# A nanobody against the curlin subunit CsgB

A loop phenylalanine was the landmark of the site on curlin subunit CsgB from Alishewanella. Around it lay glycine-rich, partly hydrophobic loops and strands bearing acidic and amide side chains. All structures and binding outcomes described here were computed predictions, and none was measured experimentally.

Target sequence: MGVAEVSANDASISLAQLLDRHGNSNALVILQRGTVNSADVTQSGLANVAELQQIGMLNEIALQQAGVGNQASVRQVGFGNQANLAQLGNANAISLEQWGGQSFDLTQIGNGIEISIVQY

Starting nanobody: QVQLQESGGGLVQAGGSLRLSCTYSGQGFSLYSFGWFRQAPGKERETVATILYDGVTTQYADAVKGRFTISRDNAKDTVYLEMNSLKPEDTAVYYCASLLRLGRFSREMNWGQGTQVTVSS

Folding the sequences together gives this model.
């Protein structure tokens, strides 16, 4: 069900791109390098994408994506970074980079909400 | 309450050595993992070396690997950073941090006040 039928909705160009890239399935890429890094990911819905990197020791990610076409990119480098993220809705995006001992919590509720954060 | 106190910083010539100590006061030292961080003037704080609660598992930043050694002594509630072959770029305030995981997204993280290390060329 590729969807494209929503073609009468021009906002669907971005949605159509997400659905074309991932079809109806969710996508998750995790890179963990180091020791005792943990990632807890829940993706429900369609075409949600998550790219997670943890490099170091005792870094934690919790990510919930519920809806259609949400995107998350999280990179933790160092020791003791903690990220707790939720995207509830459609086409929300977050890019987070943490460089040691940082904590970040965010819930995006809505559609098309974008945020980019770097913590040192 | 948990307190961390660093000591052992100072001025040293390039190529020299220093040993930093981080004394932990509080309960349960052996349950904590520890890290040394550093922050040079105008730079962001960065992780230097870490040691897990098992006392054996360690990790080092690439810039210090082979030159620095982290260790812990559970009998003295102290964590050490032995720094050898020091370079001017190692000049920074060095901080000790402790971490205990209490549950899902619940952790206790404590920071020391820092000790200055200055490496002259």
């Amino acid at each position: 069900m590729g969807v494209a039928e929503v073609s009468a909705n021009d906002a669907s160009i971005s949605l159509a791109q997400l659905l074309d890239r991932h079809g109806n399935s969710n996508a998750l890429v995790i890179l963990q390098r180091g020791t005792v890094n943990s990632a807890d990911v829940t993706q429900s819905g369609l075409a949600n994408v998550a790219e997670l990197q943890q490099i170091g020791m005792l870094n934690e990610i919790a990510l919930q994506q519920a809806g259609v076409g949400n995107q998350a990119s999280v990179r933790q480098v160092g020791f003791g970074n903690q990220a707790n993220l939720a995207q509830l809705g459609n086409a929300n995006a977050i890019s987070l980079e943490q460089w040691g001992g940082q904590s970040f919590d965010l819930t995006q509720i809505g559609n098309g909400i974008e945020i980019s954060i770097v913590q040192y | 309450q948990v307190q961390l106190q660093e000591s052992g910083g100072g001025l040293v010539q390039a190529g020299g050595s220093l040993r930093l100590s981080c004394t932990y006061s509080g309960q349960g030292f052996s349950l904590y993992s520890f890290g040394w961080f550093r922050q040079a003037p105008g730079k962001e704080r960065e992780t230097v070396a870490t040691i897990l609660y098992d006392g054996v598992t360690t990790q080092y930043a690439d810039a210090v690997k082979g030159r620095f050694t982290i260790s812990r002594d559970n009998a003295k509630d102290t964590v050490y950073l032995e720094m050898n072959s020091l370079k001017p770029e190692d000049t920074a305030v060095y901080y000790c941090a402790s971490l205990l995981r209490l549950g899902r997204f619940s952790r206790e993280m404590n920071w020391g006040q820092g000790t200055q290390v200055t490496v002259s060329s």

Residues were numbered sequentially along each chain, without an antibody scheme. Each candidate was built on and compared with the template, the best design up to that point.

## CDR2 and the hydrophobic loops, CDR3 and the acidic strands

Q59Y, in CDR2, made the modelled interaction far weaker. Gln59 had hydrogen-bonded to the target's Thr35 and the backbone of Gly56. The tyrosine candidate could not be placed reliably, so loss of those bonds was only a possible cause.

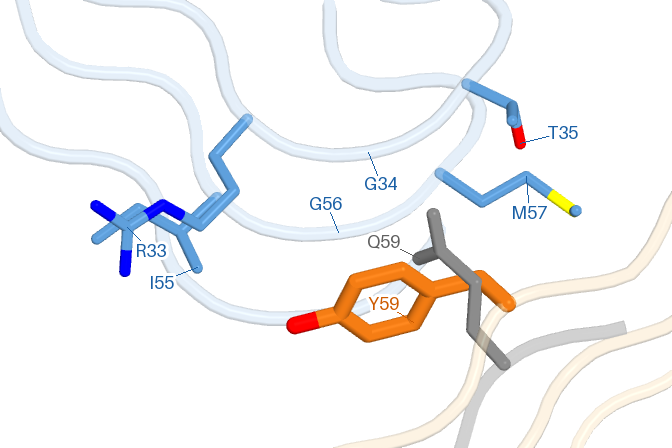
Q59Y near the target's Thr35, Gly56 and Met57, with the old side chain gray, the new one orange and target residues blue. The close-ups each come from a single predicted structure, whose polar contacts are dashed; a bond that most other predictions lack is treated as absent in the text.

R101Y with R104K, both in CDR3, scored far below the template. The arginines had formed salt bridges with the target's Glu60 and Asp40, respectively. Tyrosine removed one charge and lysine shortened the reach of the other, but no dependable complex emerged to show which mattered.

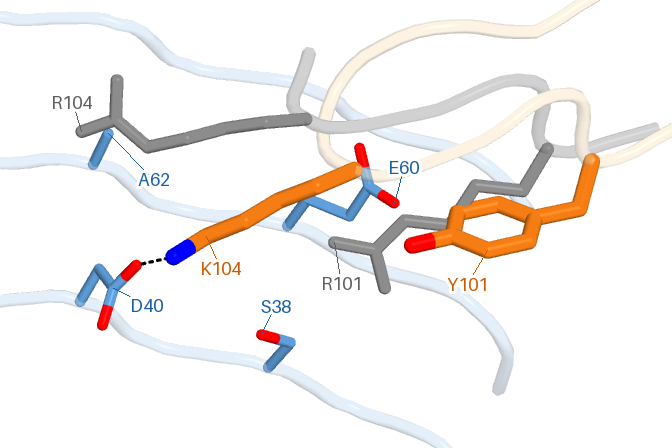
R101Y and R104K with the target's Asp40 and Glu60.

T50G, in CDR2, was predicted to be helpful and was carried forward. Thr50 had packed against the target's Met57 and Phe79, which glycine only grazed. Despite a few other lost contacts, framework Thr47 gained a hydrogen bond to the Phe79 backbone, suggesting that the vacated space let this loop settle better.

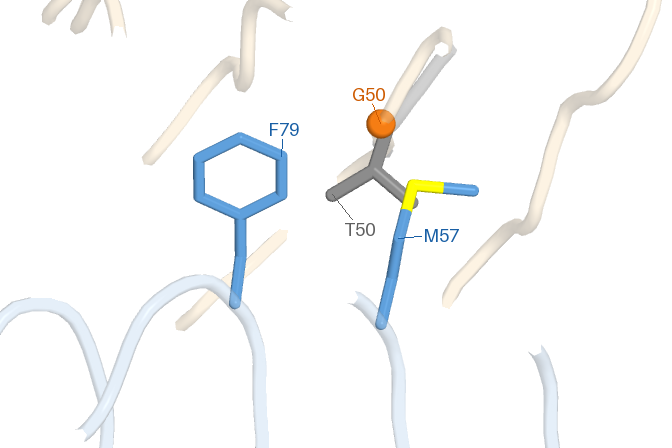
T50G beside the target's Met57 and Phe79.

G103R, in CDR3, was predicted to be very harmful. Gly103 had made no lasting contact, and arginine merely brushed the target's Glu60. The contacts did not explain the drop, although the loop may have needed glycine's flexibility.

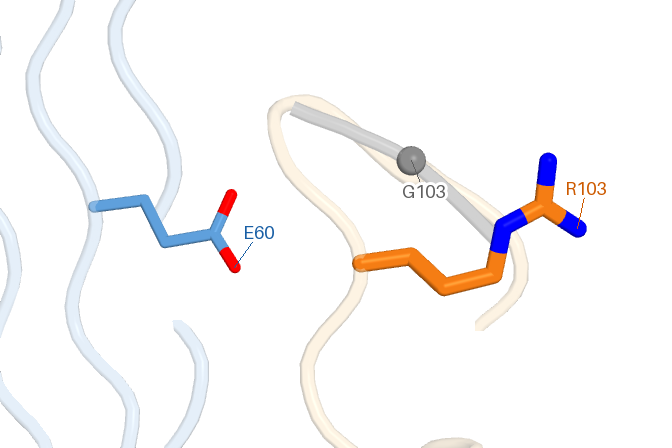
G103R near the target's Glu60.

With R101K and F105G in CDR3, the modelled interaction grew stronger, and both entered the template. Lys101 gave up the salt bridge to the target's Glu60. Gly105 lost the ring's packing on Ala62, but its backbone now hydrogen-bonded to the target's Glu60 and Asn84 as well as Gln82. These bonds plausibly outweighed the losses, though neither substitution was tested alone.

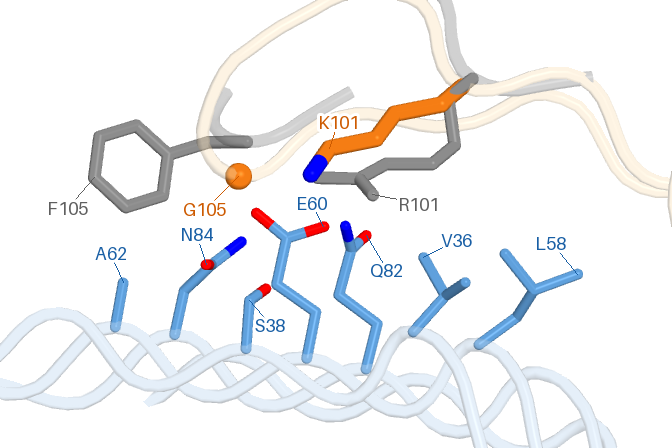
F105G and R101K with the target's Glu60, Ala62, Gln82 and Asn84.

The CDR2 pair L52Y and Q59Y scored above the template and was retained. Tyr52 covered the target's Val36, Met57 and Leu58, as leucine had. Tyr59 exchanged a hydrogen bond to the Thr35 backbone for packing on Met57, while staying on Gly56. Broad rings may suit this nonpolar patch. Since Q59Y alone had scored poorly in the starting design, its effect apparently depended on the other substitutions.

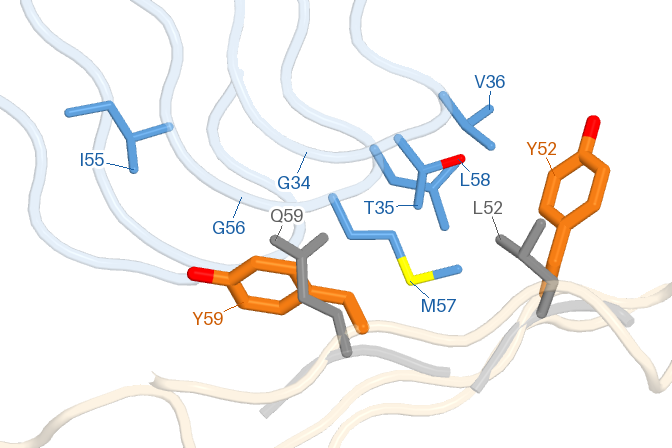
L52Y and Q59Y against the target's Val36, Gly56, Met57 and Leu58.

Y53D with the reversion Y59Q weakened the modelled interaction. Binder position 53 had no stable contact in either form. Gln59 recovered its bond to the target's Thr35 backbone, but Tyr52 slipped off Met57. That slip or the added negative charge could have been responsible.

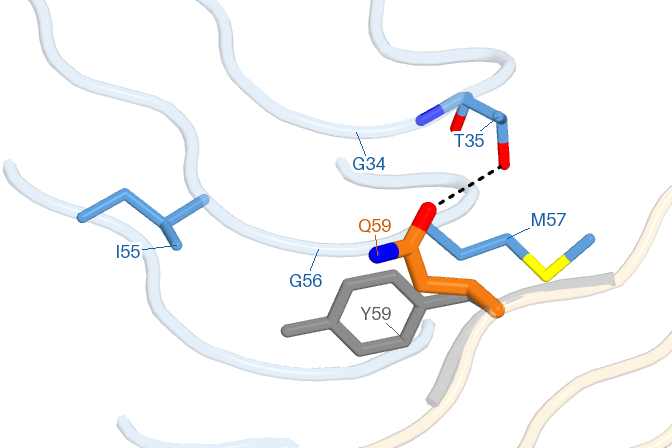
Y59Q beside the target's Thr35, Gly56 and Met57.

## The Phe79 loop and Asp40

L99I and R104Y, in CDR3, together scored below the template. Leu99 had spanned the target's Leu58, Phe79 and Gly80, whereas isoleucine, which branches closer to the backbone, held only Phe79. Tyr104 could not replace the salt bridge to the target's Asp40 and hardly reached it.

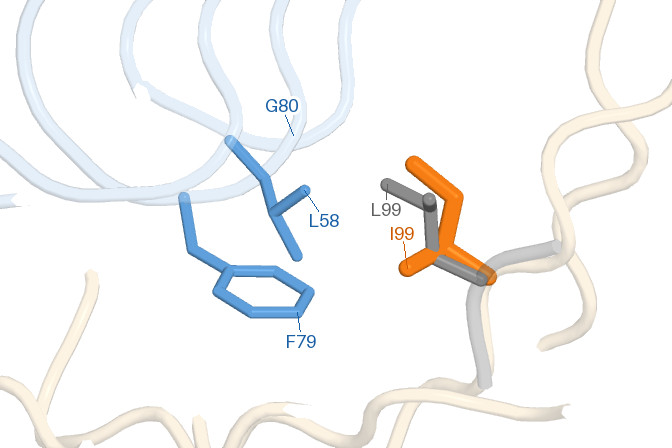
L99I with the target's Leu58, Phe79 and Gly80.

L99G with R104S left the modelled interaction much weaker. Gly99 scarcely met the target's Phe79, and Ser104 made no persistent contact. The binder's Arg107 traded its bonds to the backbones of Gly80 and Gln102 for a salt bridge with Glu60, and Gly105 lost its bond to Asn84. Removing both large side chains appeared to unsettle CDR3.

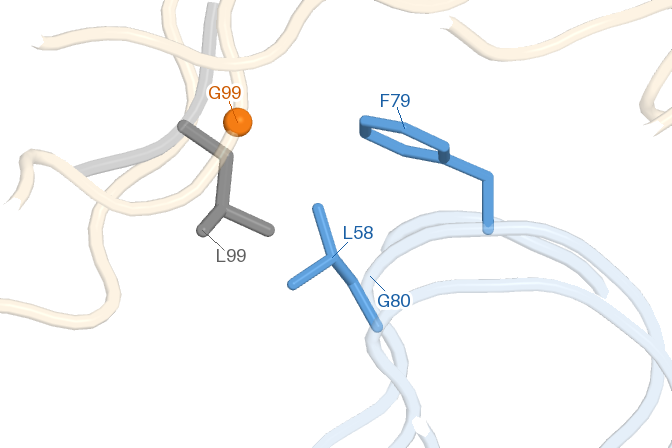
L99G with the target's Leu58, Phe79 and Gly80.

G35S in CDR1, combined with R104L, was predicted to be harmful. Ser35 packed on the target's Phe79, which glycine had only skimmed, but Leu104 lost Asp40 entirely and several other contacts disappeared. The missing salt bridge was a likely contributor, although Arg104 was never changed alone.

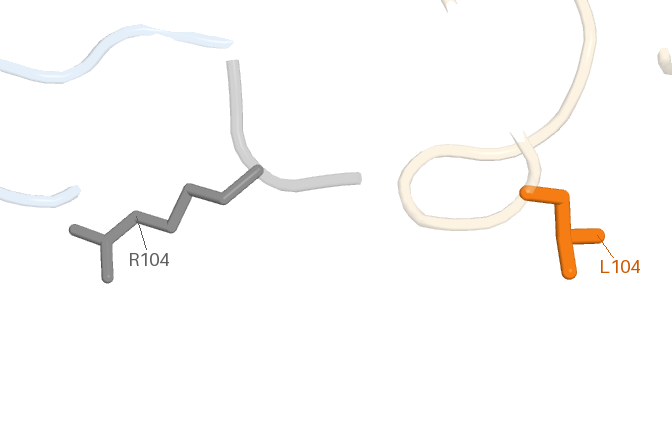
R104L, with the old binder laid onto the new pose and no target residue near enough to draw.

## The rim of the site and the Gln82 strand

F34I in CDR1 with Y59F in CDR2 was predicted to be harmless but offered no clear gain, so the template stood. Binder position 34 remained marginal to the target's Phe79. Phe59 packed on the target's Gly56 and Met57 just as tyrosine had, suggesting that the hydroxyl was dispensable.

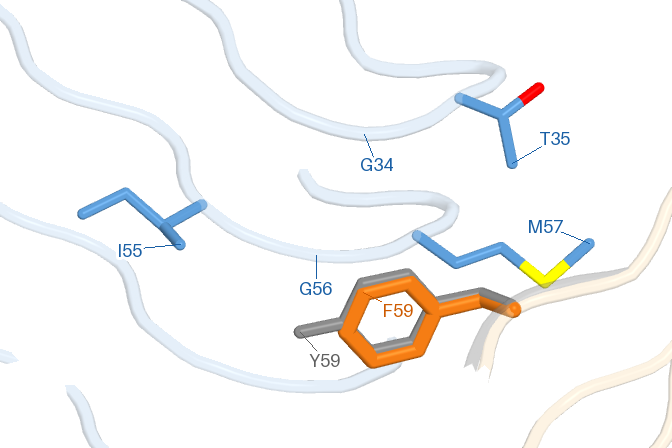
Y59F against the target's Gly56 and Met57.

The CDR3 substitution M109Q scored below the template. Methionine had rested on the target's Phe79 and Gly101, while glutamine left Phe79 and made only glancing contacts. A polar amide of similar length seemed a poor partner for the aromatic ring.

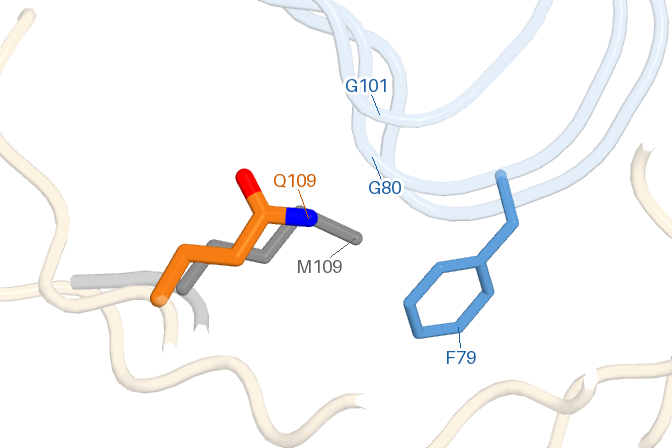
M109Q near the target's Phe79, Gly80 and Gly101.

G105M left the modelled interaction essentially unchanged and was not adopted. Methionine kept the backbone hydrogen bonds to the target's Glu60 and Gln82, lost the one to Asn84, and packed across all three plus Ala62 and Ala83. The added packing may have offset that bond and small losses elsewhere.

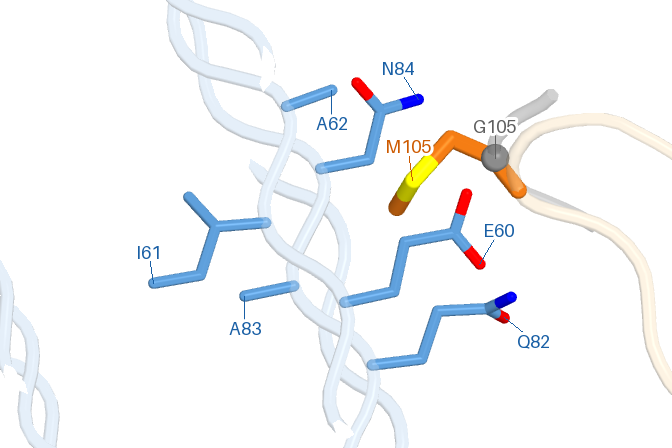
G105M over the target's Glu60, Ala62, Gln82 and Asn84.

## Around Met57, Phe79 and Gly80

G50Y with G105L scored far below the template. Tyr50 packed on the target's Met57, Gly78 and Phe79 and bonded to the Phe79 backbone, but the binder's Thr47 lost its own hold on Phe79. Leu105 added packing while keeping only the backbone bond to the target's Glu60. Either substitution could have displaced better contacts than it supplied.

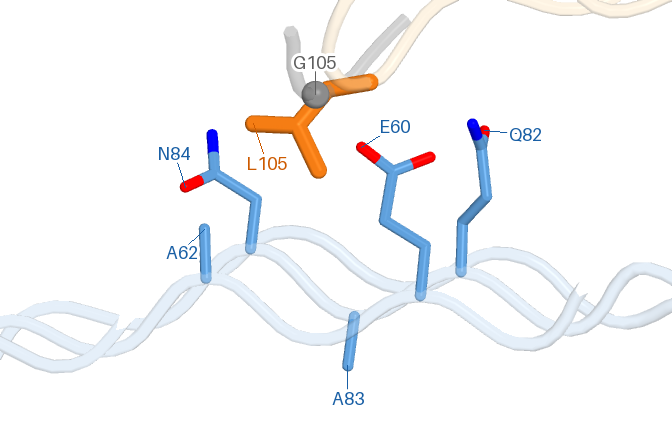
G105L with the target's Glu60, Ala62, Gln82 and Asn84.

S33K in CDR1, together with L99G, was predicted to be severely harmful. Ser33 had lain at the edge of the target's Leu58 and Phe79, where Leu99 packed. The candidate's position was too uncertain to interpret, but it had put a charge beside a hydrophobic patch while removing the leucine that covered it.

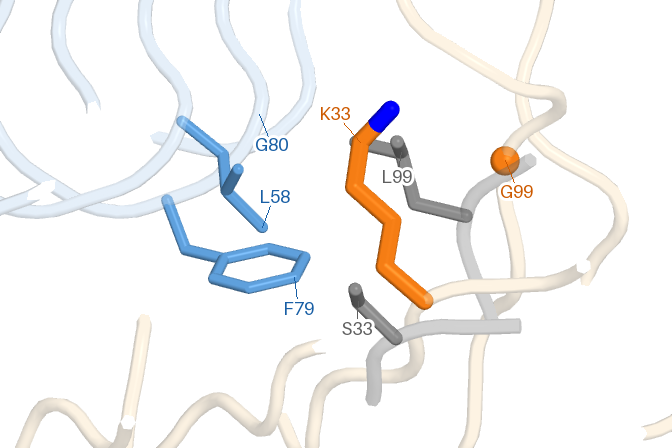
S33K and L99G beside the target's Leu58, Phe79 and Gly80.

G50V alone sharply weakened the modelled interaction. Valine packed on the target's Met57 and Phe79 more than glycine had, yet the binder's Thr47 no longer packed on Phe79, nor Arg104 on Asp40. Taken with the threonine and tyrosine results, this suggested that a side chain here obstructed the fit.

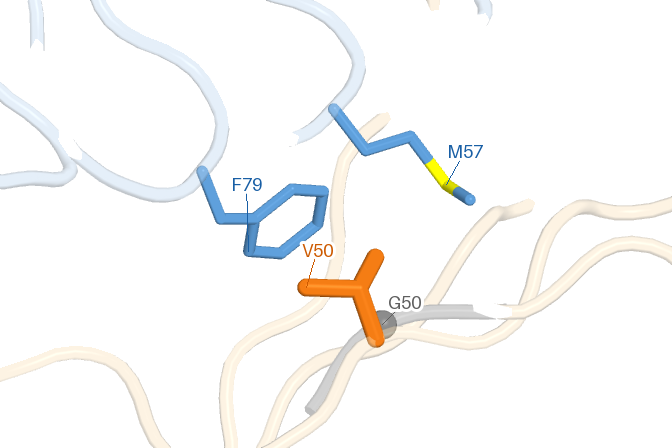
G50V against the target's Met57 and Phe79.

G35R with Y59F scored below the template by a wide margin and gave no trustworthy binding geometry. Gly35 had just reached the target's Phe79, and Tyr59 had packed on Gly56 and Met57. Because Y59F had been tolerated earlier, the bulky, charged arginine was the likelier cause.

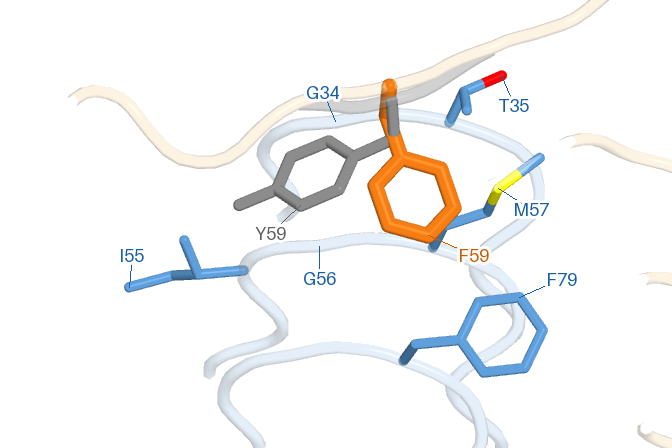
Y59F, with the candidate laid onto the earlier design's pose, near the target's Gly56, Met57 and Phe79.

R107L, in CDR3, was predicted to be harmful. Arginine had hydrogen-bonded to the backbones of the target's Gly80 and Gln102. Leucine packed on Gly80 and Gln82 but had no side-chain donors to replace those bonds, and the binder's Gly105 also lost its bond to Asn84.

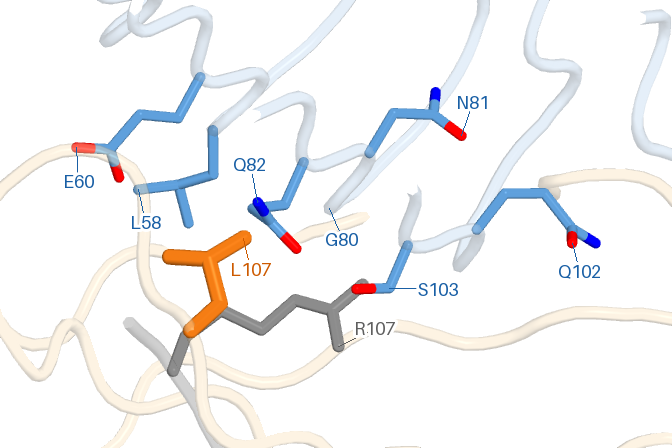
R107L with the target's Gly80, Gln82 and Gln102.

## The resulting interface

The best design carried T50G, L52Y, Q59Y, R101K and F105G. It scored far above the starting nanobody, and its interface was predicted with confidence.

Final sequence: QVQLQESGGGLVQAGGSLRLSCTYSGQGFSLYSFGWFRQAPGKERETVAGIYYDGVTTYYADAVKGRFTISRDNAKDTVYLEMNSLKPEDTAVYYCASLLKLGRGSREMNWGQGTQVTVSS

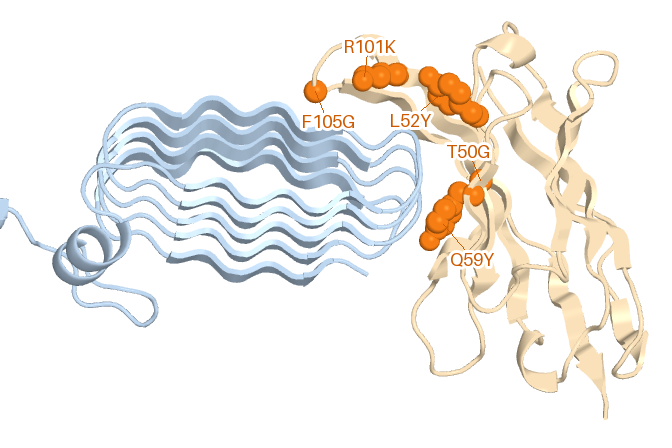
The whole final complex, with the target pale blue, the binder pale orange and side chains that differ from the start as orange spheres.

The predictions favored a close, largely nonpolar fit around the target's Phe79, supplied by the binder's Phe37, Thr47, Leu99 and Met109. Glycine at binder position 50 appeared to leave room for Thr47 to bond to that loop's backbone. In this setting, aromatic rings at binder positions 52 and 59 suited the target's Val36, Gly56, Met57 and Leu58, with tyrosine or phenylalanine acceptable at 59.

On the polar side, the predictions favored the binder's Arg104 opposite the target's Asp40, and Arg107 for bonding to the Gly80 and Gln102 backbones. Binder position 105 worked through backbone bonds to the target's Glu60 and Gln82, with either glycine or methionine. The predictions disfavored added bulk at binder position 50, arginine at 103, glutamine at 109 and leucine at 107. Less certainly, because these came in pairs, they also disfavored replacing Leu99 or Arg104 and placing long, charged side chains at binder positions 33 or 35, next to the target's Phe79.